A single phenylalanine, the only one in the chain, offers its ring to a binder on this DUF4926 domain-containing protein from a Rubrobacteraceae bacterium. The rest of the site is mostly β-strand, with acidic side chains set among hydrophobic ones. The binder is a nanobody, numbered sequentially along its chain rather than by an antibody scheme. Every structure here is computed, and every statement about binding comes from a prediction of interface quality, not from a measurement.

Target sequence: MAQSVKKTGGYEAFDIVHLPEAVPDAGLEAGQPAVVDSVYDDGRGNTMLLAEISRQHEDPTVVLLDIEVKDDGTLKIVSYSTMSA

Starting nanobody: QVQLVESGGGSVQAGGSLRLSCAASGSTSGIIRMGWFRQAPGKEREGVAALDVGNGIAYYADSVKGRFTVSLDNAKNTVYLQMNSLKPEDTALYYCAAKVSLDSSGRYRRTYIYWGQGTQVTVSA

Structure prediction before any mutation:
């Protein structure tokens, strides 16, 4: 079972994080704010954030990003997925 | 607290159809989006489809557009995923998710996602 063993007090799930780098294919810029929807363990001992950016422009989109929290506290985007109207 | 119960998963041959259901119970008044994610073995979890409760906007991954339809029965707090023209690459564990909006002290909305247990969909060639 690839489930996080780290207890989430809802505290980390409410955080705002800033993207460490651009994701050009998804139209996202470095430093852009994203909402942390979940904190989980990837099954390999890494702390992960599921972060979200929603756009309500002409083509509404939701981008979900899986972000690894490195031991030194820096963030790395591991993957993303996009849903659009 | 929100509880989500998925049903409707199963095995089907390519080209077939399945309909997933996800009933939400508990403190459901704060739900602003309901949707579906999936995860195949050895792959990252991905968003499949979602529906914004207030404005009715539906969102889809490009890989499922035209084949999948998300809908909501407000009276039953139940979201559905109609899956048509299924392909072997749609094989995955499908999770229902409900996004809840919490009061925010800043300009960014604070949210939390509740997850269901998952229901398996297997599509044979």
């Amino acid at each position: 079972m690839a489930q996080s063993v780290k207890k989430t007090g809802g505290y980390e799930a409410f955080d705002i994080v800033h993207l460490p780098e651009a994701v050009p294919d998804a139209g996202l810029e470095a430093g852009q704010p994203a909402v942390v929807d979940s904190v989980y363990d990837d099954g390999r001992g890494n702390t992960m954030l599921l972060a979200e950016i929603s756009r309500q422009h002409e083509d509404p989109t939701v981008v979900l990003l899986d972000i690894e929290v490195k031991d030194d506290g820096t963030l790395k985007i591991v993957s993303y997925s996009t849903m659009s109207a | 607290q929100v509880q989500l119960v998925e049903s409707g998963g199963g095995s089907v041959q390519a080209g077939g159809s399945l309909r997933l259901s996800c009933a939400a119970s508990g403190s459901t008044s704060g739900i602003i989006r309901m949707g579906w994610f999936r995860q195949a073995p050895g792959k990252e979890r991905e968003g499949v489809a979602a529906l914004d409760v207030g404005n009715g906007i539906a969102y889809y991954a490009d890989s499922v557009k035209g084949r999948f339809t998300v809908s909501l029965d407000n009276a039953k707090n139940t979201v559905y995923l109609q899956m048509n023209s299924l392909k072997p690459e749609d094989t995955a564990l499908y999770y229902c998710a409900a996004k809840v909006s919490l009061d925010s002290s800043g300009r960014y909305r604070r949210t939390y996602i509740y997850w269901g247990q998952g229901t398996q969909v297997t599509v044979s060639a």

In the starting model, CDR3 covers that phenylalanine, target F14, and reaches target D37. Binder R33 and K99 form salt bridges with target E52, while CDR2 and the adjoining framework lie along the target's C-terminal strand. The starting design is the first parent, and a variant replaces the parent only when it is predicted to do better.

A50S/Y108H is expected to reduce affinity sharply. No reliable pose emerges, so only the old contacts can be read. A50 in CDR2 rests against target M83, whereas Y108 in CDR3 has no stable partner. A hydroxyl may be unwelcome beside the methionine, though the histidine could also contribute.

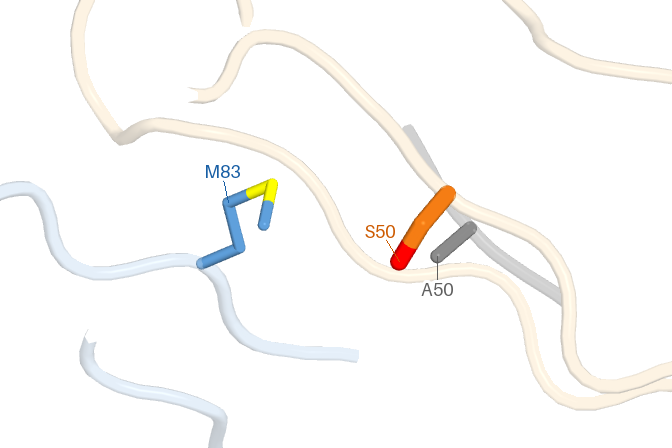
Binder A50S beside target M83, with the old side chain gray, the new one orange and target residues blue. Dashes in these pictures mark polar contacts in a single prediction; a bond that most other predictions lack is treated as absent in the text.

With A58W/T111H, affinity is expected to fall. Position 58 in CDR2 only grazes target S84 and A85, whether it is alanine or tryptophan. In CDR3, T111 hydrogen-bonds to target D37, and histidine exchanges that bond for packing against F14 and D37. The trade may be a poor one, or the bulky tryptophan may carry its own cost.

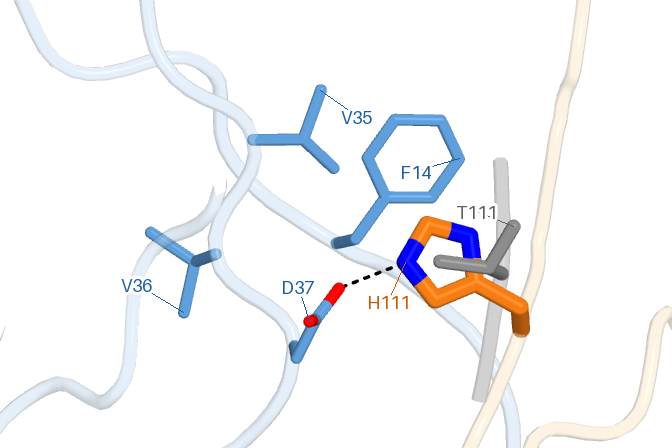
T111H with target F14, V35, V36 and D37.

Y59D/R109I is expected to reduce affinity greatly, and the complex cannot be modelled with confidence. In the parent, CDR2 residue Y59 spreads across target P60, T61, V62, M83 and S84, while R109 in CDR3 merely brushes V35. Replacing a broad ring with a short, charged aspartate on this largely nonpolar patch is the likelier cause.

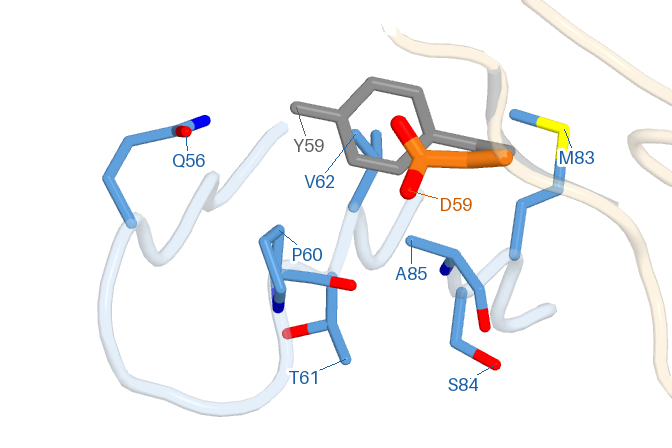
Y59D, laid onto the parent's pose, with target P60, T61, V62, M83 and S84.

A large drop in affinity is expected from D52S/I113N, which also lacks a dependable pose. D52 in CDR2 has only a glancing contact with target Q56, and I113 in CDR3 packs against target D37. Asparagine may be too polar to take over that packing, or the aspartate may help shape CDR2.

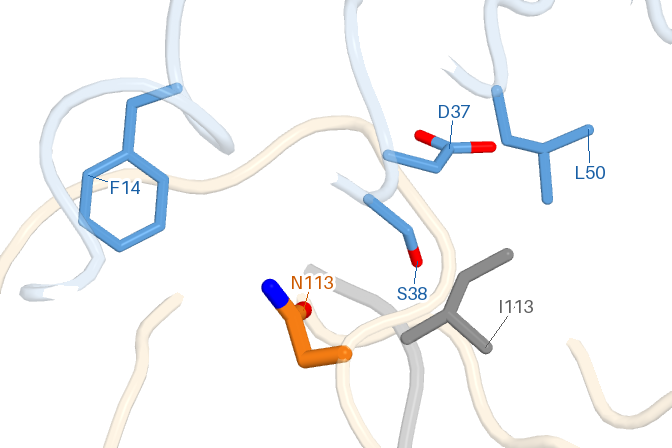
I113N, laid onto the parent's pose, with target F14, D37, S38 and L50.

Y108P/I113L is expected to leave affinity essentially unchanged, and the parent stays. Leucine lies against target D37 as isoleucine does, in keeping with their similar size and character. Proline at 108, like the tyrosine, makes no lasting contact, so that ring appears dispensable.

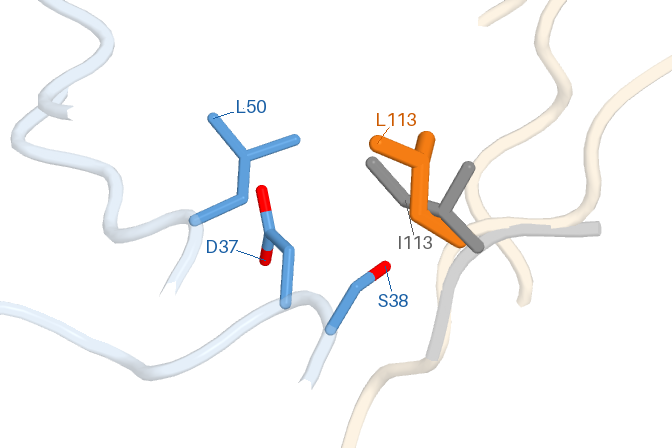
I113L with target D37, S38 and L50.

For I57V/Y108W, the expectation is reduced affinity. Shortening I57 in CDR2 removes faint contacts with target Q56 and P60, leaving only a light touch on A85. W108 now packs on target F14, binder T111 gains a hydrogen bond to the D37 backbone, and binder I113 reaches L50. These contacts do not explain the decline, and show that added contacts need not mean a better prediction.

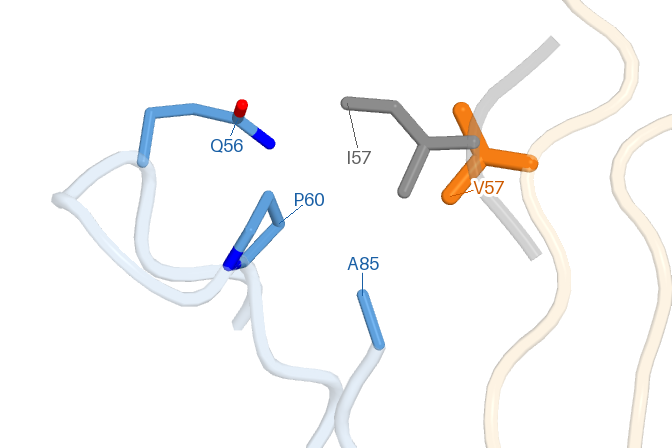
I57V with target Q56, P60 and A85.

Y108T/T111W is expected to enhance affinity, and it becomes the parent. Position 108 still has no steady hold on the target. W111 retains a hydrogen bond to target D37 and adds packing against F14, V35 and D37. An indole suits this mixed surface, since it combines a wide hydrophobic face with a hydrogen-bond donor. It is the probable source of the gain, although the substitution at 108 comes with it.

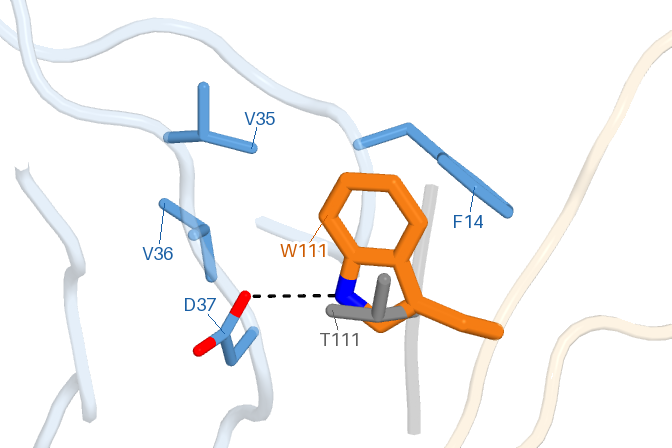
T111W, with the old binder laid onto the new pose, beside target F14, V35, V36 and D37.

Enhanced affinity is expected from R109I/R110G, and both CDR3 substitutions are carried forward. Position 109 skims target F14 before and after. Glycine at 110 gives up the arginine's packing on F14, but binder T108 now settles against that ring. Removing a long side chain and freeing the backbone may let the loop fit more closely, though neither substitution can be credited alone.

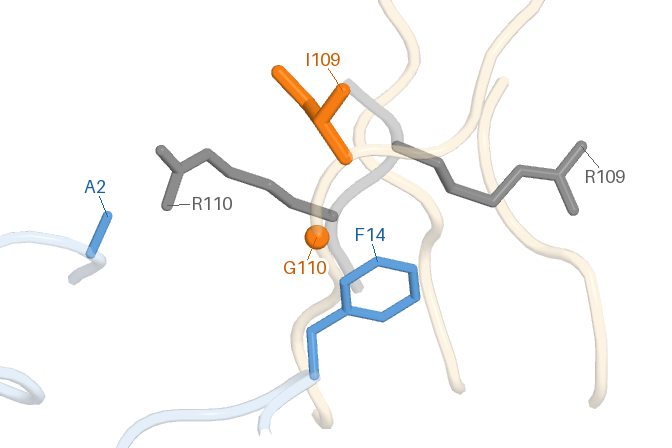
R109I/R110G with target A2 and F14.

Y59L/K99M is expected to reduce affinity substantially. Leucine still covers target P60, V62, M83 and S84, losing T61 and reaching A85. At the base of CDR3, K99 forms salt bridges with target D37 and E52 in the parent, whereas neutral methionine scarcely meets E52.

The whole pose shifts as well. Binder R45 loses its salt bridge to target D66, binder E44 moves from S79 to D66, and T108 leaves F14. New framework contacts, F37 with target L50 and Q39 with target Y40, evidently do not compensate. Either the lost ring or the lost charge could be responsible.

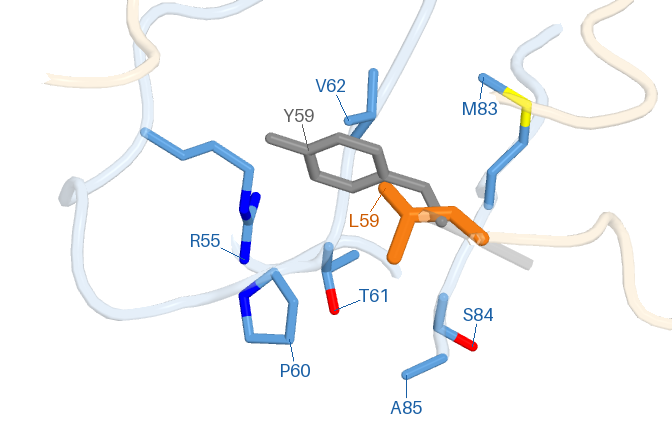
Y59L with target P60, T61, V62, M83, S84 and A85.

With I57K/A58S, a steep reduction in affinity is expected. In this parent, I57 packs on target P60, which lysine only brushes. Serine at 58 stays as marginal to S84 and A85 as alanine, and a hydrogen bond regained between binder W111 and target D37 does not rescue the variant. A proline ring is probably better matched by a branched hydrophobic residue, but such small contact changes hardly account for the size of the loss.

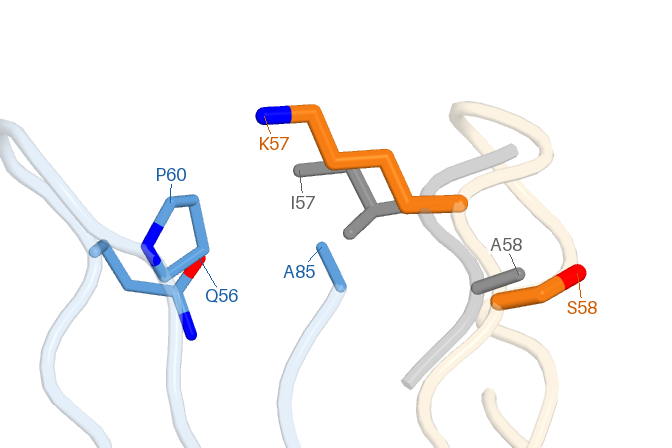
I57K/A58S with target Q56, P60 and A85.

D52N/A58L is expected to reduce affinity. Both CDR2 positions remain on the fringe, with 52 near target Q56 and 58 near S84 and A85. The contacts offer no explanation, and any effect of the lost charge or added bulk may lie within the nanobody itself.

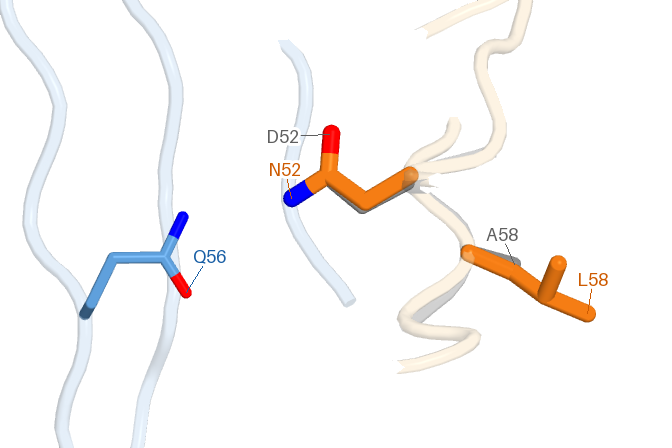
D52N/A58L with target Q56.

Affinity is expected to fall markedly with Y59T/T108V, for which no trustworthy pose is found. Valine is close in shape to T108, which packs on target F14, so it looks the milder substitution. Threonine at 59 is much too short to span the surface from P60 and V62 to M83 as tyrosine does.

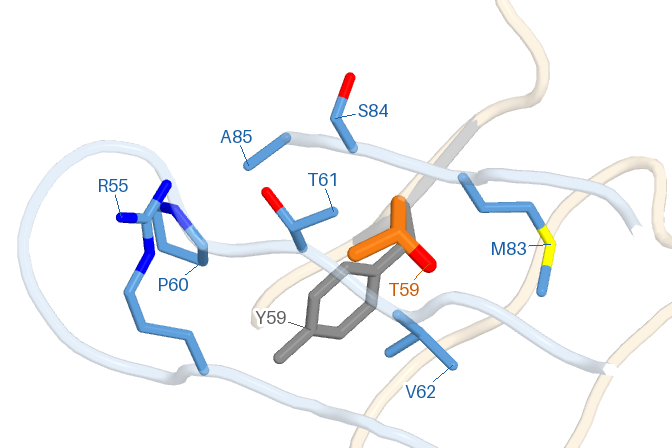
Y59T, laid onto the parent's pose, with target P60, T61, V62, M83 and S84.

Y59V/K99R is expected to reduce affinity severely, and its placement on the target is uncertain. Valine is hydrophobic but lacks the tyrosine's reach over the P60 and M83 patch. Arginine preserves the charge that K99 presents to target D37 and E52, though with a different length and geometry. Keeping only the general chemistry of both positions appears insufficient.

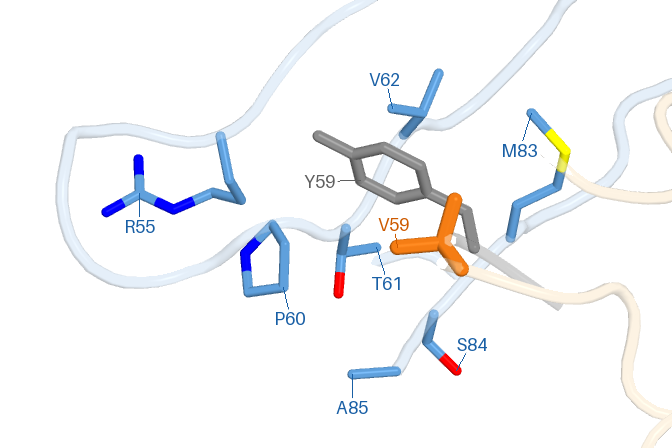
Y59V with target P60, T61, V62, M83 and S84.

Y59Q/I113L brings a large expected reduction in affinity, again without a reliable pose. I113 packs on target D37 and S38 in the parent, and leucine was tolerated there in an earlier background. That points to position 59, where a flexible, polar glutamine is a poor substitute for a flat ring lying across proline, valine and methionine.

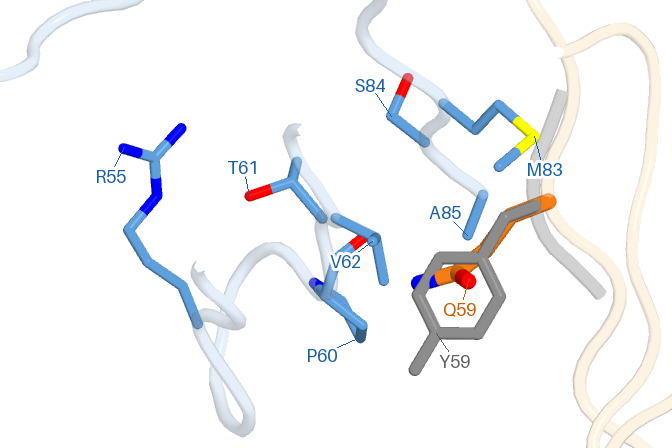
Y59Q with target P60, T61, V62, M83 and S84.

A58V/I113L is expected to enhance affinity and takes over as the parent. V58 stays at the edge of target S84 and A85. L113 keeps the contact with S38 and releases D37, while binder W111 extends its packing to target A13. A small resettling of CDR3 around the tryptophan could explain the gain. Since the same leucine brought no benefit alongside Y108P, any advantage it offers may depend on the remodelled loop.

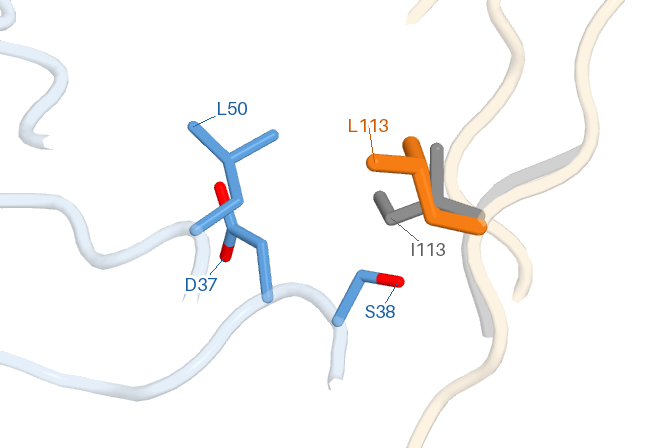
I113L with target D37, S38 and L50.

I109H/L113Y is expected to reduce affinity. Histidine packs on target F14, which isoleucine only skims, and tyrosine trades S38 for D37 and L50. Binder R33 also gains contact with target V62. However, W111 loses both its packing on A13 and a hydrogen bond to the backbone of V36, suggesting that the new rings on either side disturb its fit.

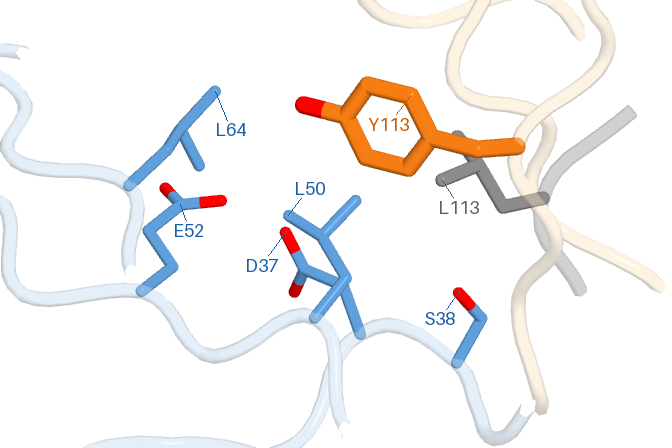
L113Y with target D37, S38, L50, E52 and L64.

No appreciable change in affinity is expected from V58A/Y112K, so the parent is retained. Either residue at 58 only grazes target S84 and A85. Y112, which packs on target A13 and F14 in the starting design, has no stable contact in this parent, and lysine makes none either. Unless the two effects cancel, the valine contributes little.

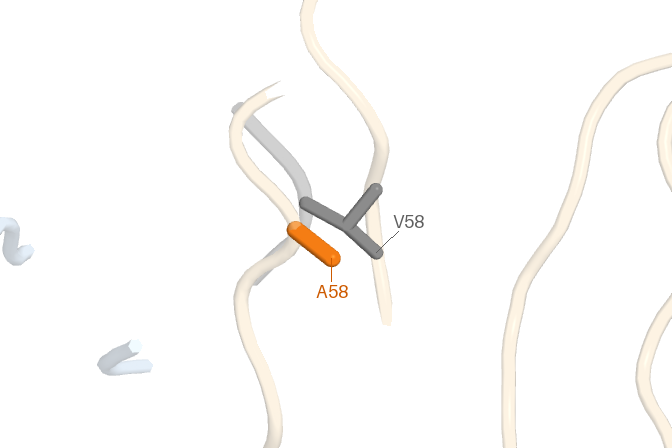
V58A, with no target residue close enough to be drawn.

The best design overall carries A58V/Y108T/R109I/R110G/T111W/I113L. Its interface is modelled with confidence, and it is expected to enhance affinity greatly over the starting nanobody.

Final nanobody: QVQLVESGGGSVQAGGSLRLSCAASGSTSGIIRMGWFRQAPGKEREGVAALDVGNGIVYYADSVKGRFTVSLDNAKNTVYLQMNSLKPEDTALYYCAAKVSLDSSGRTIGWYLYWGQGTQVTVSA

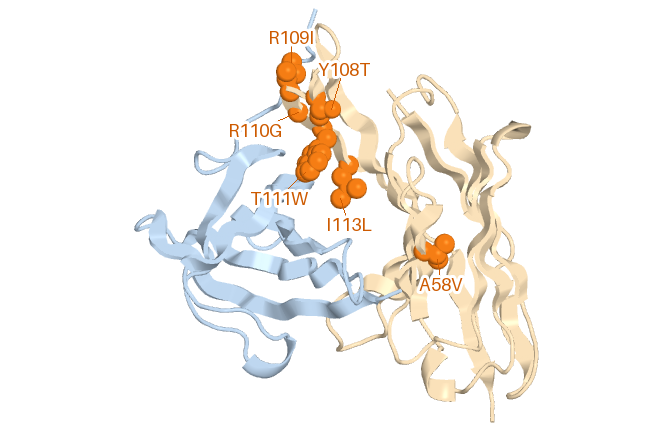
The final complex, with the target pale blue, the binder pale orange and the side chains that differ from the start shown as orange spheres.

The predictions favor a binder with an aromatic residue on each of two target patches. Y59 covers P60, T61, V62, M83 and S84, and every variant replacing it fares far worse, though each carries a second substitution and none tries another aromatic. W111 covers A13, F14, V35 and D37 and hydrogen-bonds to the V36 backbone. Around it, the favored CDR3 has modest side chains: threonine at 108 against F14, isoleucine at 109, glycine at 110 and leucine at 113 against S38.

The target's acidic residues are met by positive charges, with binder K99 pairing with D37 and E52, R33 with E52, and R45 with D66. Only K99 is varied, and always together with Y59. The framework contacts are untested but persist in the best model: binder F37 on target L64, W115 on L50, and hydrogen bonds from G47, Y60 and K65 to the C-terminal stretch from S81 to A85.

In CDR2, the predictions favor keeping A50 against target M83, I57 near P60, aspartate at 52, and alanine or valine at 58. With the caveat that all substitutions come in pairs, they argue against polar replacements at 50, 57 and 113, a non-aromatic residue at 59, large side chains at 58, and extra rings that crowd W111.